Side-chain preferences of a nanobody against a Novosphingobium MPN domain-containing protein

The site on this MPN domain-containing protein from Novosphingobium posed a problem of mixed chemistry. A loop bearing aspartate, threonine and prolines lay between a helix with both aliphatic and charged side chains and a largely hydrophobic patch. A binder had to cover the nonpolar surface while compensating the nearby polar groups for the water they lost. Every structure and binding effect described here was computed by a predictive model, and none was measured.

Target sequence: MVLFLTGEGLFLAEDTHVGTRQSTCELPLRRTVRRAFDLDARRLVLAHNHPSGDPTPSADDIQSTRTFRQVMAALEFNLDDHFVVARGGIFSMSDNGLI

Starting nanobody sequence: QVQLVESGGALVQPGGSLRLSCAASGFNSITLFERWYRQAPGKEREWVAGIMADGSFISYEDSVEGRFTISRDDARNTVYLQMNSLKPEDTAVYYCTKVVFSYDTGEDYEYWGQGTQVTVSS

Residues were numbered sequentially along each chain, without an antibody numbering scheme. Each step applied one edit to the parent sequence, meaning the best-ranked nanobody up to that point.

Step 1 made the edit F33K in CDR1, and the variant was predicted to bind worse than the starting sequence. The ring of F33 had rested against target T56, P57 and I62, whereas the lysine variant could not be placed reliably on the target. Burying a charge against this mostly nonpolar surface was a plausible cost, and phenylalanine was kept.

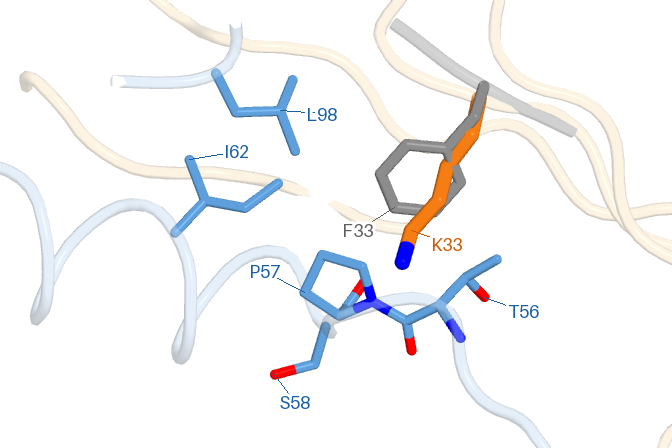
F33K is overlaid on the parent pose near target T56, P57 and I62, with the old side chain in gray, the new one in orange and target residues in blue. In every panel, a dashed line is a polar contact in that particular model; a bond that most other predictions lack is treated as absent in the text.

In step 2, the neighbouring CDR1 edit L32V was inferior by the score. Binder L32 had made a hydrophobic contact with target L98, and no dependable binding geometry emerged with valine. Being shorter and branched closer to the backbone, valine may have lacked the reach for that contact. The parent sequence was unchanged.

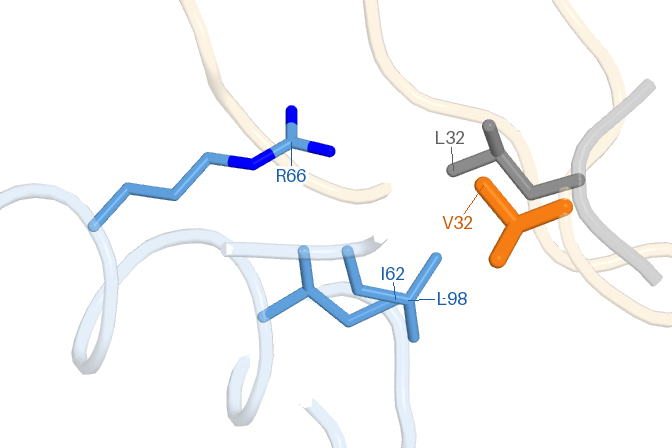
L32V is overlaid on the parent pose beside target I62, R66 and L98.

Step 3 introduced R35H in CDR1 and left predicted binding about the same. Binder R35 had formed a salt bridge with target D54 and hydrogen bonds to target T56 and the backbone of P57. With histidine, the nanobody adopted a different pose, in which H35 lay against target F11 and hydrogen-bonded to target E14. The tie therefore did not show that histidine could do the work of arginine at the original site, and the edit was not adopted.

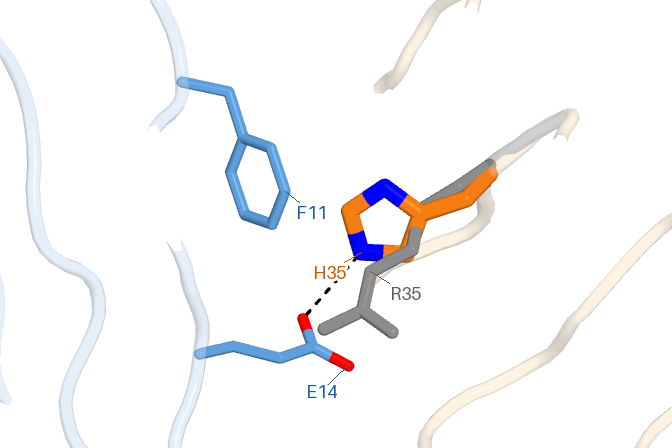
R35H is shown near target F11 and E14, with the parent nanobody superimposed on the variant's pose.

With M52N in CDR2, step 4 gave a nanobody predicted to bind more tightly. Methionine had leaned on target F91 and N96, while asparagine made a hydrogen bond to N96 instead. Elsewhere, binder S59 lost its hydrogen bond to the backbone of target G88. Pairing one amide with another may have suited this polar edge of the hydrophobic patch better than a long, flexible thioether did. The M52N variant became the parent sequence.

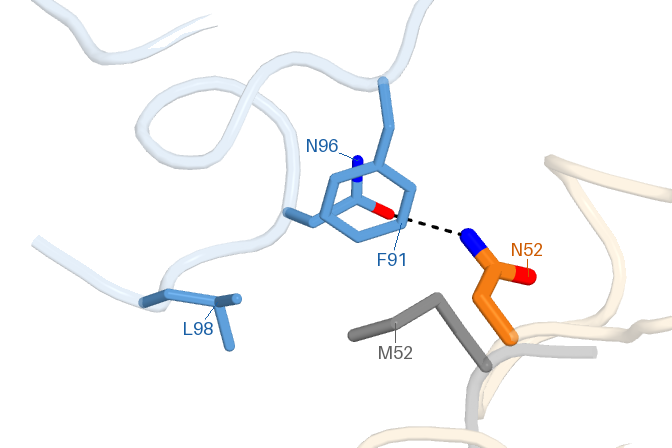
M52N is shown with target F91, N96 and L98.

Step 5 applied R35Q to this new parent sequence, and predicted binding was much weaker. Arginine had still engaged target D54, T56 and P57, but the glutamine variant yielded no trustworthy pose. Glutamine can donate hydrogen bonds, yet it is shorter and neutral, so loss of the ion pair with D54 was a likely contributor. The edit was discarded.

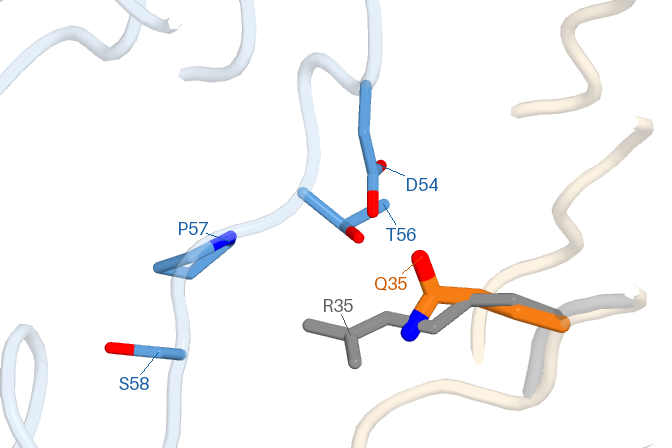
R35Q is superimposed on the parent pose beside target D54, T56 and P57.

The edit in step 6, L32M, was neither superior nor inferior by the score. Methionine preserved the contact that leucine had made with target L98. In the binder framework, Y37 gained packing against target D54 and W47 gained a hydrogen bond to it, without evident benefit. Taken with L32V, this suggested that position 32 needed a hydrophobic side chain of sufficient length more than one exact shape. Leucine stayed.

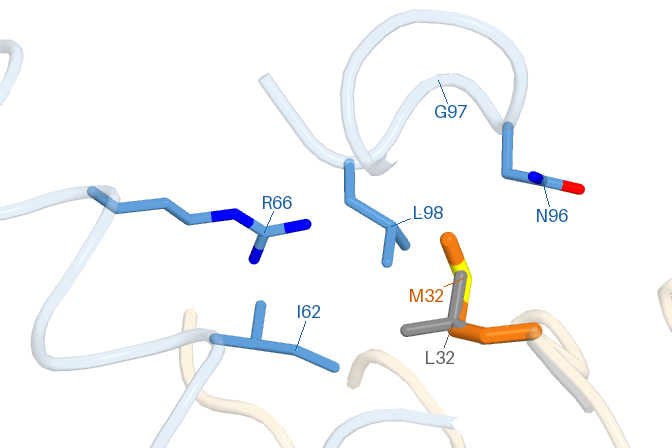
L32M is shown among target I62, R66, N96 and L98.

In step 7, the R35F variant was predicted to bind far worse. The salt bridge and hydrogen bonds of R35 had tied the parent to the target loop, and with phenylalanine the placement of the nanobody became uncertain. A phenyl ring supplies bulk but neither charge nor a hydrogen-bond donor, which presumably left the polar groups of the loop poorly matched. Arginine was retained.

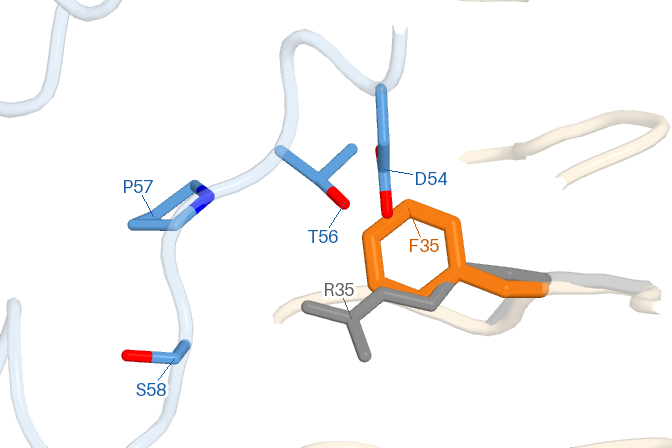
R35F is laid over the parent pose next to target D54, T56 and P57.

Step 8 made the CDR3 edit D108Q, which was markedly inferior by the score. Binder D108 had sat against A59 and I62 of the target helix, with a backbone hydrogen bond to Q63 and a salt bridge to R66. No reliable complex was obtained with glutamine. The edit both removed the charge complementary to R66 and lengthened the side chain, and either change could have contributed. It was not carried forward.

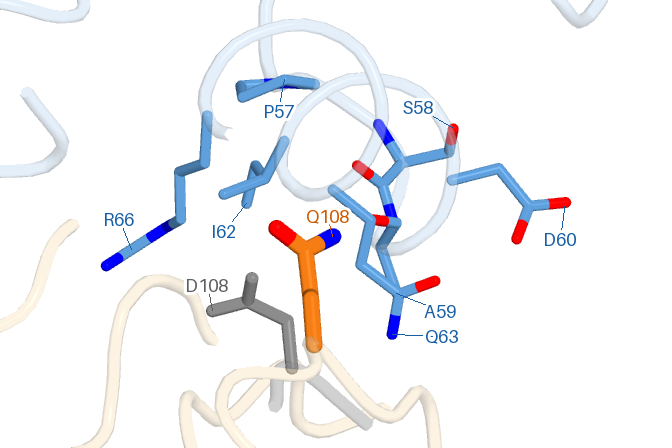
D108Q is overlaid on the parent pose with target A59, I62, Q63 and R66.

Step 9 tested F33K again, now alongside N52, and the variant was predicted to bind much more weakly. In this parent sequence, F33 contacted target F91 as well as T56, P57 and I62. Lysine again gave no well-defined pose and was rejected. Its failure in both backgrounds supported the inference that this surface accommodated a charged side chain poorly.

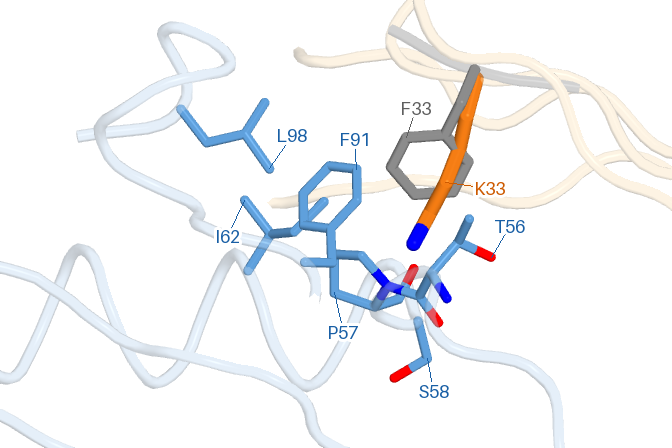
F33K is superimposed on the parent pose among target T56, P57, I62 and F91.

Predicted binding was essentially unchanged by E107Q, the CDR3 edit of step 10. Glutamate had only grazed target Q63, and glutamine did the same. Unlike its neighbour D108, binder E107 had no salt bridge with the target to lose, which probably explained why its charge was dispensable. The parent sequence remained in place.

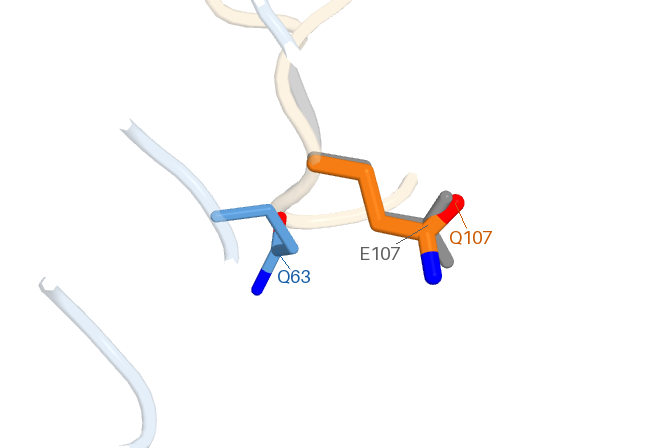
E107Q is shown beside target Q63.

Step 11 shortened the same residue with E107S, and the variant was about level with the parent sequence by the score. Serine also made only marginal contact with target Q63. Binder S59 regained its hydrogen bond to the backbone of target G88, with no clear advantage. Position 107 thus appeared peripheral to the interface, and glutamate was kept.

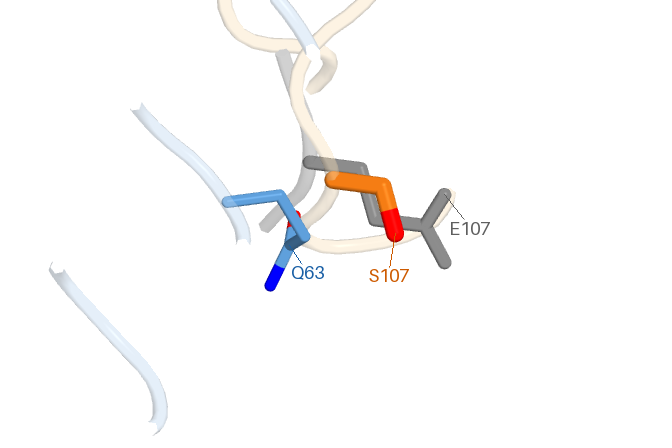
E107S is shown next to target Q63.

After F57T in CDR2, at step 12, predicted binding was far weaker. Binder F57 had covered target P55, I90 and F91, spanning the loop and the adjacent strand, whereas the threonine variant could not be positioned with confidence. A small, partly polar side chain was unlikely to replace the broad face that an aromatic ring offered these nonpolar residues. The edit was dropped.

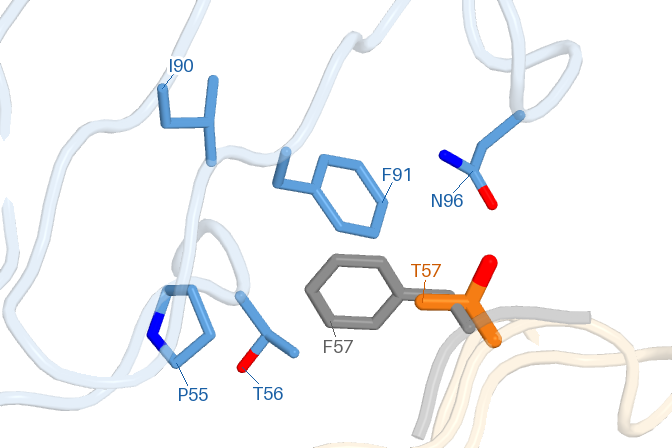
F57T is laid over the parent pose near target P55, I90 and F91.

Step 13 enlarged a CDR1 side chain through F33W, and the result was greatly inferior by the score. Tryptophan kept the contacts of phenylalanine with target T56, P57, I62 and F91, reached L98, and hydrogen-bonded to the backbone of P57. At the same time, binder R35 lost its own hydrogen bond to that backbone. The larger ring may have crowded the site or competed with arginine for the same carbonyl. Despite its added contacts, tryptophan was not retained.

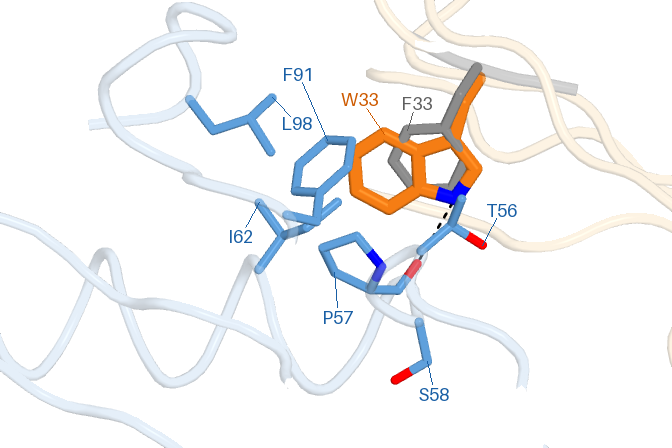
F33W is shown with target T56, P57, I62, F91 and L98.

In step 14, F33I produced a variant predicted to bind better. Isoleucine remained against target T56, P57 and F91 but gave up the contact with I62, and binder W47 gained a hydrogen bond to target D54. Together with the lysine and tryptophan results, this suggested that a compact hydrophobic residue covered the surface while leaving room for the neighbouring polar bonds. The variant carrying both M52N and F33I became the parent sequence.

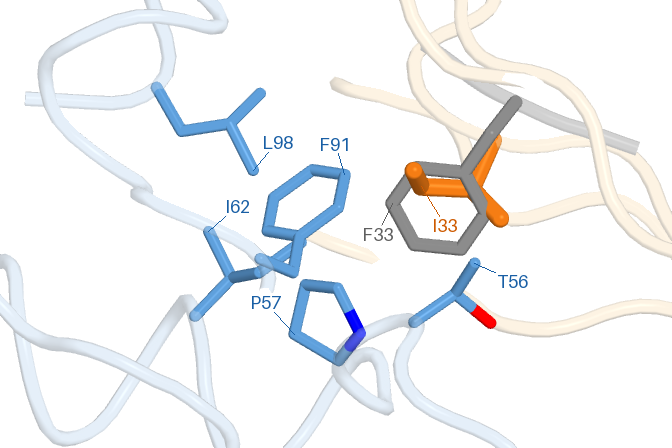
F33I is shown among target T56, P57, I62, F91 and L98.

Step 15 repeated R35Q in this background, and the nanobody was predicted to bind far more weakly. This time glutamine was modelled at the site, hydrogen-bonded to target D54 and T56, but without the salt bridge or the bond to the P57 backbone that arginine had made. In CDR3, F101 gained contact with target R66, while E110 lost its hydrogen bond to the backbone of target A59. Neutral hydrogen bonds apparently could not substitute for the charge and reach of arginine in this pose, and R35 was kept.

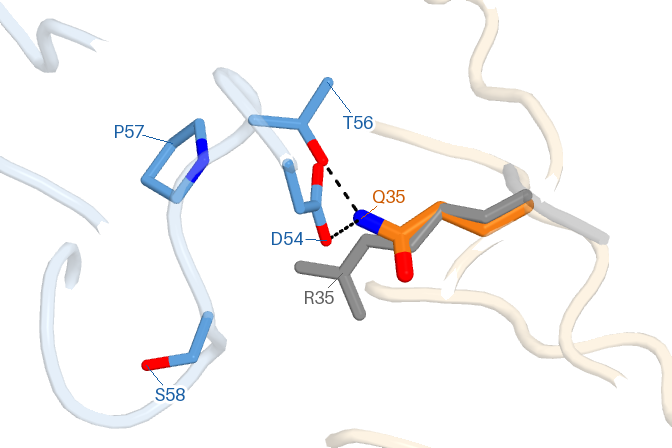
R35Q is shown beside target D54, T56 and P57.

The CDR3 edit V99L, in step 16, was inferior by the score. Leucine touched target A59 just as valine had, but the surrounding contacts shifted. Binder F57, S59 and F101 gained contacts with target T56, P55 and R66, respectively, and binder E110 lost its hydrogen bond to the backbone of target A59. The extra bulk may have nudged CDR3 along the helix, although the contacts alone did not settle the cause. Valine was retained.

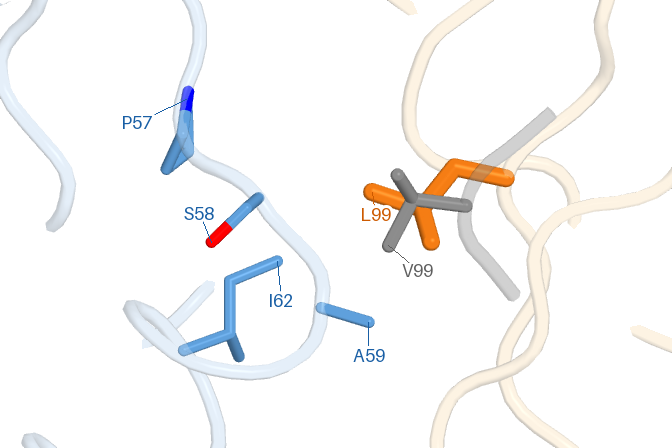
V99L is shown with target P57, S58, A59 and I62.

The best-ranked design of the series was that of step 14, which differed from the start by F33I and M52N. It was predicted to bind far better than the starting nanobody, although its interface was modelled with only moderate confidence.

Final nanobody sequence: QVQLVESGGALVQPGGSLRLSCAASGFNSITLIERWYRQAPGKEREWVAGINADGSFISYEDSVEGRFTISRDDARNTVYLQMNSLKPEDTAVYYCTKVVFSYDTGEDYEYWGQGTQVTVSS

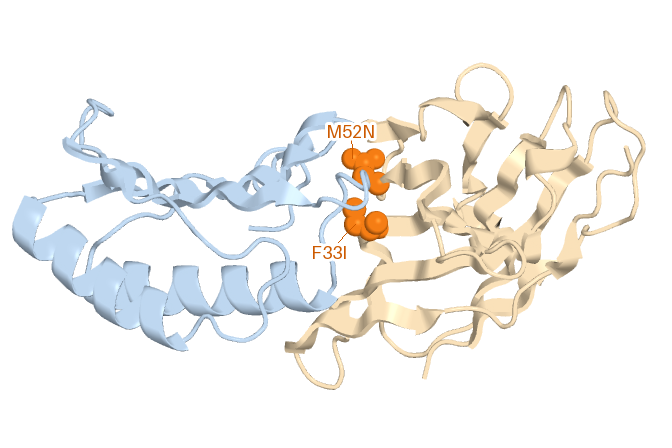
The whole final complex is shown with the target in pale blue, the nanobody in pale orange and the side chains changed by F33I and M52N as orange spheres.

Overall, the predictions favored a binder that met the target loop with a charged, hydrogen-bonding centre and flanked it with well-sized hydrophobic side chains. Arginine at binder position 35 engaged target D54, T56 and the P57 backbone, while framework Y37 and W47, which were not varied, also bonded to D54. Around this centre, the preferred residues were a compact isoleucine at 33, an aromatic ring at 57 against target P55 and F91, and leucine or methionine at 32 against target L98. Asparagine at 52 suited target N96. On the helix side, the predictions favored aspartate at 108 opposite target R66 and the small valine at 99 against target A59, whereas position 107 tolerated both neutral replacements tried. They disfavored lysine or tryptophan at 33, glutamine or phenylalanine at 35, glutamine at 108, the smaller residues tried at 32 and 57, and the larger one at 99. Matching charge and size at these positions appeared to matter more for predicted binding than simply adding contacts.